# A nanobody against the surface loops of a phage CHAP domain

The starting design was a nanobody (VHH) modelled against a CHAP domain-containing protein from an uncultured Caudovirales phage, with all three CDRs resting on the target's loops. Both the structures and the changes in binding described here were computed, not measured.

Target: MAKKYLSRNINEVITWSRNQVKNPTQDWTGLCQSHCRQAYGVPAWAPSAIAAWHKIPDAQKHVGGKPKDAPRGALLYYSGGKFGHVAIAVGKKTSTNCLSNDYVRPGMIDSCSRDFPRWGLKYLGHSAWTPFGSLRLDPK

Starting nanobody: EVQLVESGGGVVQPGGSLRLSCVASRIDLKDLIMAWYRQTPGNQRDWLATIGLTGGTDYADSVKGRFTVSRDNAKNTVYLQMNSLRPEDTALYYCRDLMLGYWGQGTLVTVSS

This is the structural model for those sequences.
């Protein structure tokens, strides 16, 4: 079966999320998975970041490595507490930036470090997969 | 459901101190990133401080150096130590979890001579 891809491209995903920085459409507190799936333009498919990570088929995720390894537009997954965290990689490969809810300003989306140094998270890996199709990423 | 209950509010003179508590139930605090907010009448709730899963903290500029957030996971409690209080700190103070978004009911702090 051919791999299914989303209709949105990387620039559309990042632009959607950057528009939330300027003109938030809701209170984003605690809504990391919802932020990311809405940026990808897909319906809700997991109740938390950690649940989403465990639903991704092994062939569709890059386990381990460092946050800077994730290409722009990919989803960065973290464990921490019961729910984990997920954010959108921005910038070229080796960038340390992402778009995330709550880290800079609670309730908001902002650009911040992929390391989340004050939150106590552990990086799990990255993926661009959803059950509705994957975001087409730039080649390495 | 997660419940958050604040306490420790009261009336204090300018320059005084108060310590607020927020007790979580039906979830372990160790699973939560926690924040404090305050609200004055007619205004939105303002973020004050955040404490991460392992104790990293961040503060709004208006309270840096005067307020300290801490957590005691064994007591399932987060604290806000408020020093050098000013009349403009008079507000209803709330804790909130940043993982699920639940609010406490609030505790009133009045700073008045």
């Amino acid at each position: 079966m051919a791999k299914k891809y989303l209709s949105r491209n990387i620039n559309e995903v990042i632009t959607w999320s950057r528009n939330q920085v300027k003109n938030p459409t809701q209170d984003w507190t605690g809504l990391c998975q919802s932020h990311c799936r809405q940026a990808y333009g897909v319906p809700a498919w997991a109740p938390s970041a950690i649940a989403a990570w465990h639903k991704i088929p092994d062939a569709q995720k890059h386990v381990g490595g460092k946050p800077k390894d994730a290409p722009r537009g990919a989803l960065l997954y973290y464990s921490g507490g019961k729910f984990g965290h997920v954010a959108i990689a921005v910038g070229k490969k080796t960038s340390t930036n992402c778009l995330s809810n709550d880290y800079v300003r609670p309730g908001m989306i902002d650009s911040c470090s992929r390391d989340f140094p004050r939150w106590g998270l552990k990086y799990l890996g990255h993926s661009a997969w959803t059950p509705f199709g994957s975001l087409r990423l730039d080649p390495k | 459901e997660v419940q958050l209950v604040e306490s420790g509010g009261g009336v204090v003179q300018p320059g005084g101190s108060l310590r607020l508590s927020c007790v979580a139930s039906r979830i372990d605090l160790k699973d939560l990133i926690m924040a404090w907010y305050r609200q004055t009448p007619g205004n939105q709730r303002d973020w004050l401080a955040t404490i991460g899963l392992t104790g990293g903290t961040d503060y709004a500029d208006s309270v840096k150096g005067r307020f300290t957030v801490s957590r005691d996971n064994a007591k399932n409690t987060v604290y806000l130590q408020m020093n050098s209080l000013r009349p403009e700190d008079t507000a209803l103070y709330y804790c909130r979890d940043l993982m699920l978004g639940y609010w406490g009911q609030g505790t009133l702090v009045t700073v008045s001579s």

Numbering is sequential along each chain, not by an antibody scheme. Binder I27, M99 and L100 gathered around target F83. Binder D31 lay against target G81 and K82, hydrogen bonding to the K82 backbone, while binder L53 covered target G80 and G81 and shared a backbone hydrogen bond with W119. Binder I33 also touched that tryptophan, and framework W47 met target P106. Binder L98 contacted target T29, G30 and P106. Salt bridges joined binder D58 to target R118 and binder R96 to target D27.

## The target's glycine loop and R118

Trial 1, L53K/G101D, was predicted to be strongly deleterious. The variant could not be placed reliably, so its contacts were unknown. In CDR2, lysine put a charge where leucine had covered target G80 and G81, which have no side chains to balance it. In CDR3, aspartate replaced a flexible glycine that grazed target T29. Either could have been responsible.

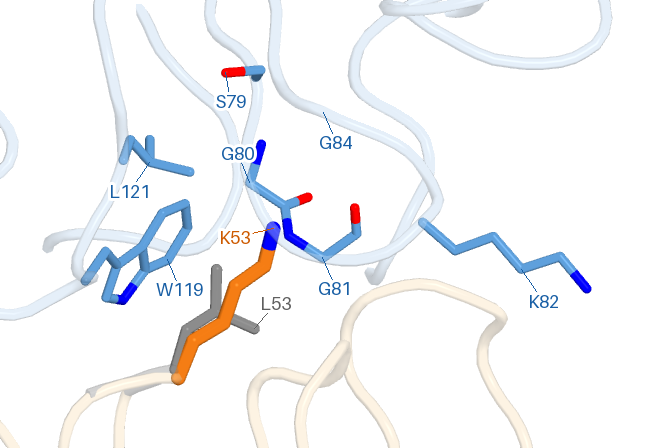
L53K laid onto the earlier pose near target G80, G81 and W119, with the old side chain gray, the new one orange and target residues blue. These views use one predicted model apiece and draw its polar contacts as dashes; the text counts only contacts that most of the models share.

Trial 2, T57N/D58H, made the design more likely to bind, by the model, and became the reference, the design on which further substitutions were built. CDR2 position 57 only brushed target R118 before and after. At 58, histidine traded the salt bridge with R118 for a hydrogen bond and still lay against it, as a flat ring can against arginine. Binder D31 lost its hydrogen bond to target K82. These contacts did not clearly explain the gain.

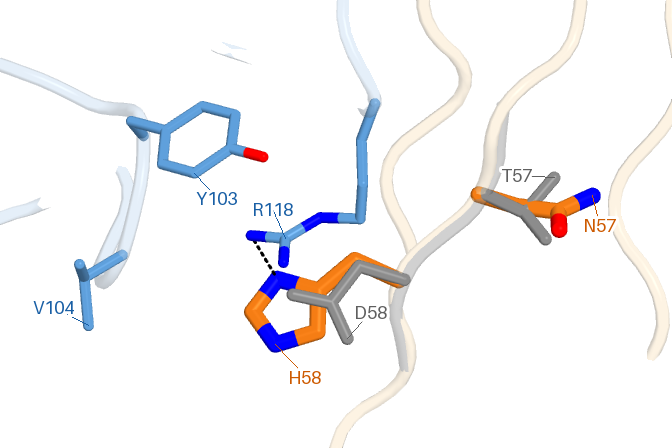
D58H and T57N beside target Y103, V104 and R118.

In trial 3, D31E/L98I left the nanobody much less likely to bind, by the model. No dependable pose emerged. Glutamate lengthened the CDR1 side chain beside target G81 and K82. Isoleucine moved a branch next to the CDR3 backbone, where L98 had hydrogen bonded to target G30 while touching T29 and P106. One or both sites may have been sensitive to shape.

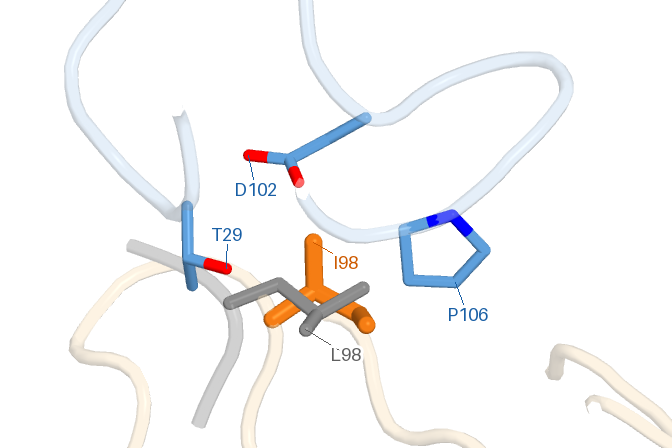
L98I with target T29, D102 and P106.

Trial 4 combined D31E/L53D and was predicted to be highly deleterious. Again the binding geometry was uncertain. Both positions had touched target G81, so the substitutions may have crowded acidic groups together, and burying aspartate in place of leucine would carry a desolvation cost.

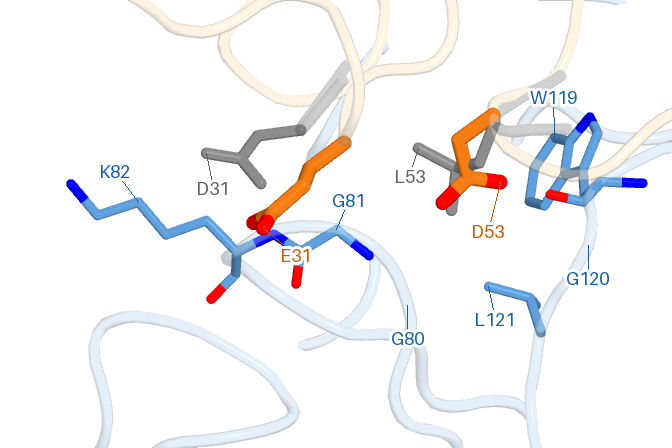
L53D and D31E laid onto the earlier pose near target G80, G81, K82 and W119.

With N57Y/D97S in trial 5, the model rated binding far less likely. Binder positions 57 and 97 still only skimmed target R118 and T29, respectively. Elsewhere, binder H58 gained contact with target V104, but binder I27 came away from target F83. D97 might have helped shape CDR3, although the local contacts offered no explanation.

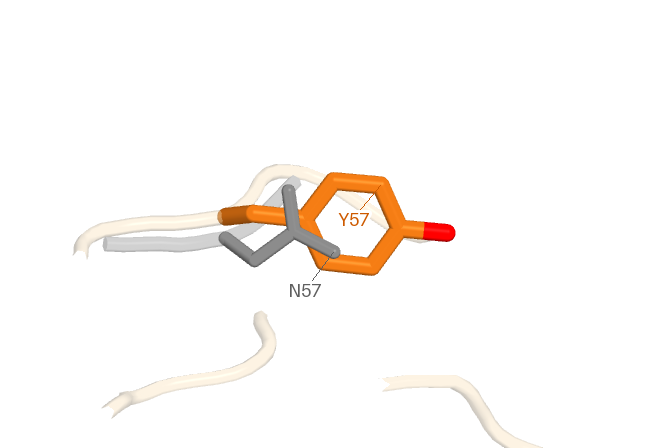
N57Y, with no target residue near enough to be drawn.

Trial 6, L53F/N57T, was predicted to be beneficial and became the reference, keeping H58 and restoring the original threonine at the edge of target R118. F53 still covered target G80 and G81 and now reached L121, though its backbone hydrogen bond to W119 was gone. Binder D31 regained its bond to the target K82 backbone, and binder H58 added contact with target V104. Glycines leave the backbone exposed for an aromatic ring to lie on, which plausibly helped, but L53F was not tested alone.

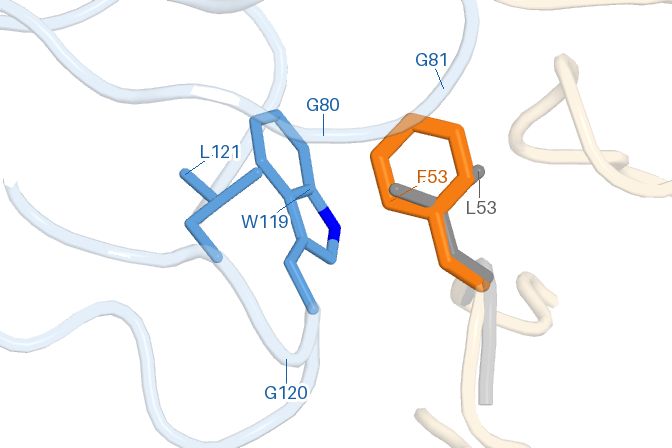
L53F with target G80, G81, W119 and L121.

## Around target F83, K82 and W119

Trial 7 introduced I33L/M99L, which was predicted to be deleterious. L33 in CDR1 still touched target W119, and L99 in CDR3 still touched target F83. Binder D31, however, left target G81 and now bonded to K82 through its own backbone. The differently shaped hydrophobic side chains may have nudged CDR1 out of position.

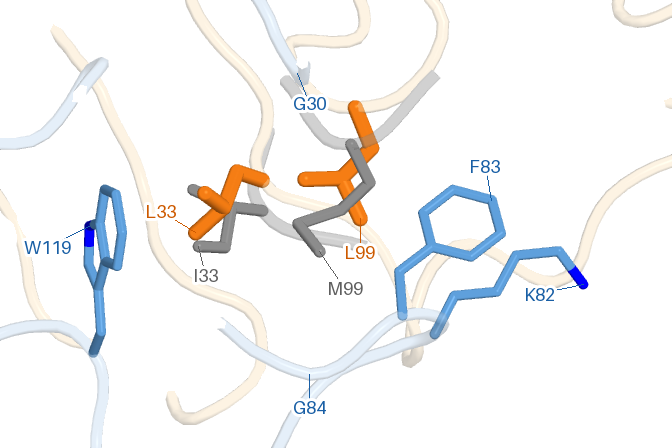
M99L and I33L with target K82, F83 and W119.

The D31Y/F53I variant of trial 8 was much less likely to bind, by the model. Y31 stayed against target G81 and K82, with a backbone-to-backbone bond replacing the aspartate's bond to K82. I53 recovered the backbone bond to target W119 but lost L121, while binder T54 gained contact with target G120. Those additions apparently could not make up for removing the aspartate, the phenyl ring or both.

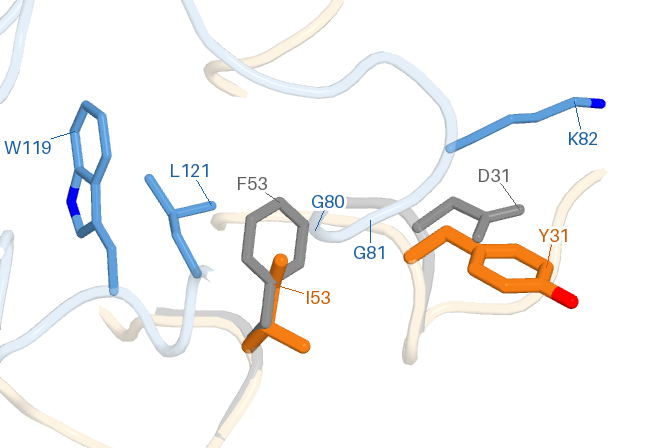
F53I and D31Y with target G80, G81, K82 and L121.

For trial 9, D97S/L100M, the prediction was strongly deleterious. Within CDR3, S97 remained marginal to target T29 and M100 still met target F83. Binder D31 lost both its contact with target G81 and its hydrogen bond to K82. As in trial 5, D97S accompanied a lost CDR1 contact, suggesting an indirect structural role, though the more flexible methionine could also have contributed.

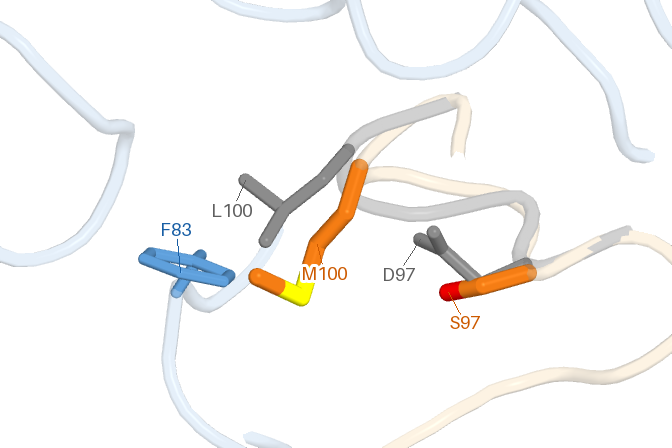
L100M and D97S with target F83.

Trial 10, D31Y/F53T, made binding far less likely, by the model. The complex had no trustworthy arrangement. Small, polar threonine would probably cover less of target G80, G81 and L121 than phenylalanine had, while tyrosine removed a negative charge beside target K82.

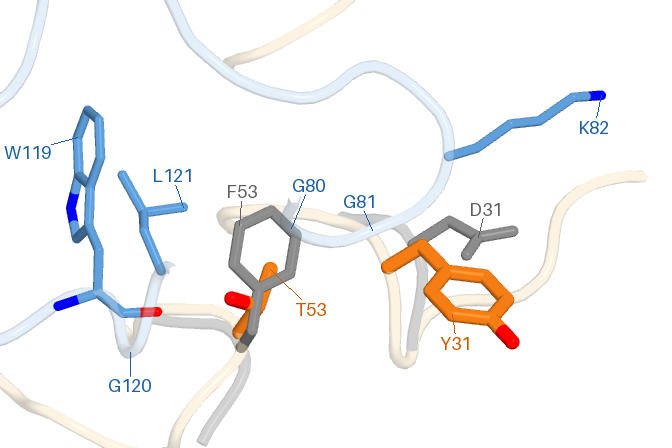
F53T and D31Y laid onto the earlier pose near target G80, G81, K82 and L121.

## Target R118 and the neighbouring loops

G56R/L100P, in trial 11, was predicted to be severely deleterious. R56 in CDR2 pressed against target R118, which glycine had hardly reached, bringing like charges together. P100 kept contact with target F83, but proline restricts the backbone and may have strained CDR3. Binder F53 gained a backbone bond to target W119, whereas binder D31 lost its bond to target K82 and binder H58 left target V104.

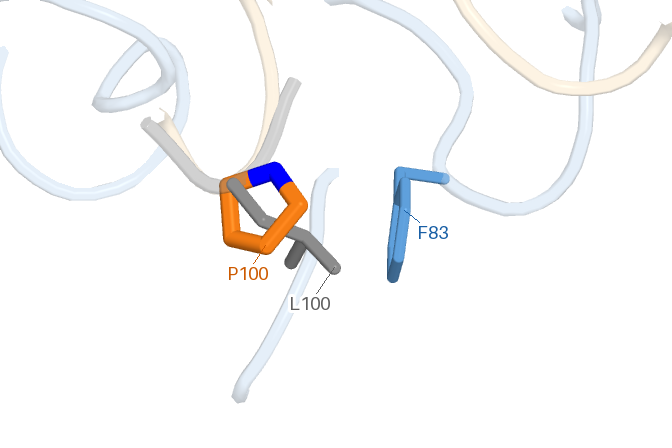
L100P beside target F83.

Trial 12 paired G56Y/L100M, and the model again found binding much less likely. Y56 lay against target P117 and R118, and M100 stayed on target F83, but binder H58 lost target V104. Both large replacements for G56 thus added contact locally while H58 lost some. Glycine's size or backbone freedom may have mattered, although position 100 changed in both trials too.

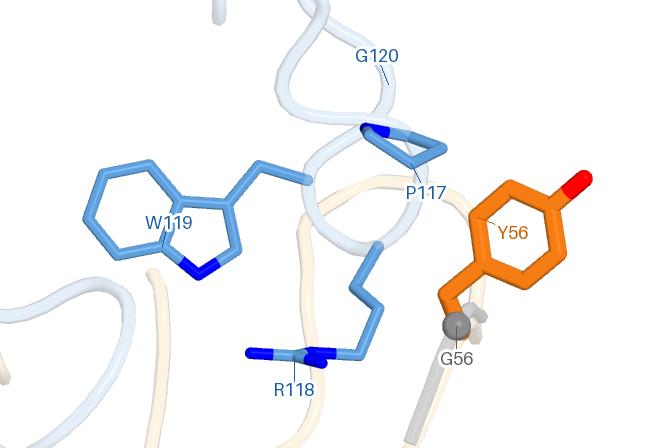
G56Y with target P117, R118, W119 and G120.

In trial 13, F53I/H58L was predicted to be strongly deleterious. The variant's placement was too uncertain to interpret. Both CDR2 rings had become aliphatic side chains: isoleucine had fallen short of target L121 in trial 8, and leucine's side chain could not reproduce histidine's hydrogen bond to target R118.

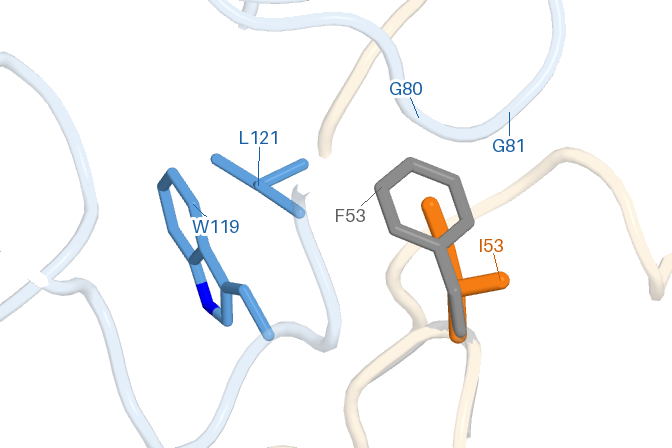
F53I with target G80, G81, W119 and L121.

Trial 14, D31G/L100F, gave a design far less likely to bind, by the model. G31 made a backbone hydrogen bond to target K82 but had no side chain to rest on G81 and K82. F100 remained against target F83, and binder H58 switched its hydrogen bond from target R118 to the V104 backbone. Lost CDR1 packing or extra bulk in CDR3 could have accounted for the drop.

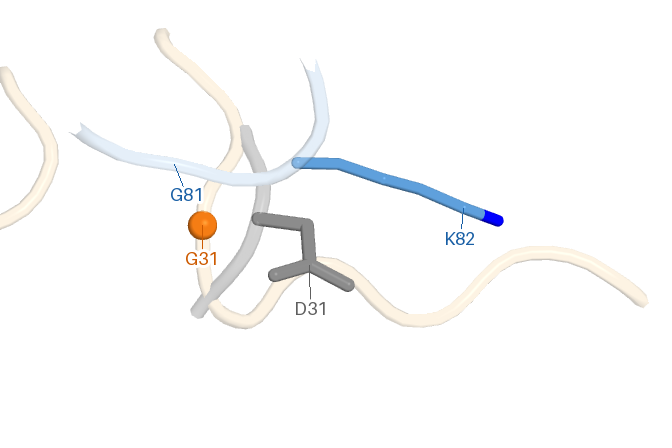
D31G beside target G81 and K82.

The substitutions in trial 15, G52Y/F53W, were predicted to be highly deleterious. No convincing pose was found. Binder G52 had sat just within reach of target R118 and W119, and F53 already spanned target G80, G81 and L121. Enlarging both neighbours may have overfilled the space beneath CDR2.

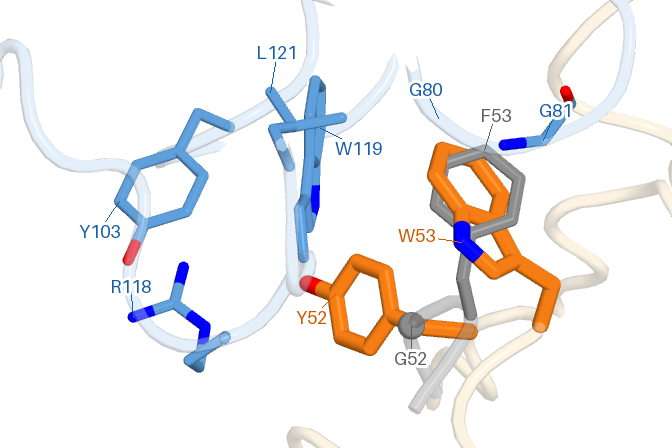
F53W and G52Y with target G80, G81, R118, W119 and L121.

Trial 16, D31Y/H58L, was much less likely to bind than the reference, by the model. Y31 still touched target G81 and K82, and L58 still touched target V104 and R118, but each position lost its hydrogen bond. This suggested that packing alone was insufficient at one or both sites.

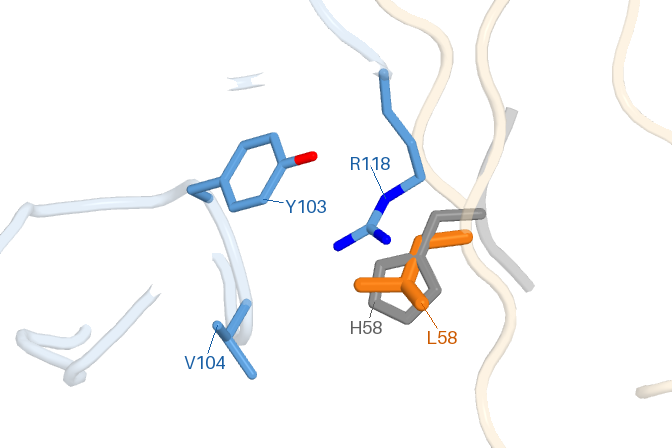
H58L with target Y103, V104 and R118.

## The whole interface

The best design was the reference from trial 6, which differed from the start by L53F/D58H. By the model, it was far more likely to bind than the starting nanobody, and its interface was predicted with moderate confidence.

Final nanobody: EVQLVESGGGVVQPGGSLRLSCVASRIDLKDLIMAWYRQTPGNQRDWLATIGFTGGTHYADSVKGRFTVSRDNAKNTVYLQMNSLRPEDTALYYCRDLMLGYWGQGTLVTVSS

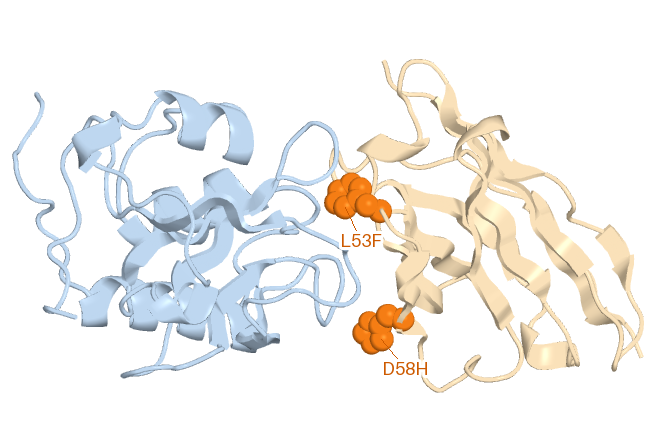
The final complex, with the target pale blue, the binder pale orange and side chains that differ from the start as orange spheres.

The predictions favored phenylalanine at binder position 53, over target G80, G81 and L121, and histidine at 58, where it could both pack and hydrogen bond to target R118. They also favored a short acidic residue at 31 beside target K82, and the original hydrophobic set: I27, M99 and L100 around target F83, I33 on target W119, and L98 on target T29 and P106. Binder I27, W47 and the salt-bridging R96 were never varied, so only their contacts supported keeping them.

Because substitutions came in pairs, the cautions remained tentative for any single position. The predictions argued against charged or smaller residues at 53, leucine at 58, bulk at G52 or G56, and replacing D31 or D97. Even conservative swaps among the contacting aliphatic residues and methionine appeared only in designs predicted to bind less well.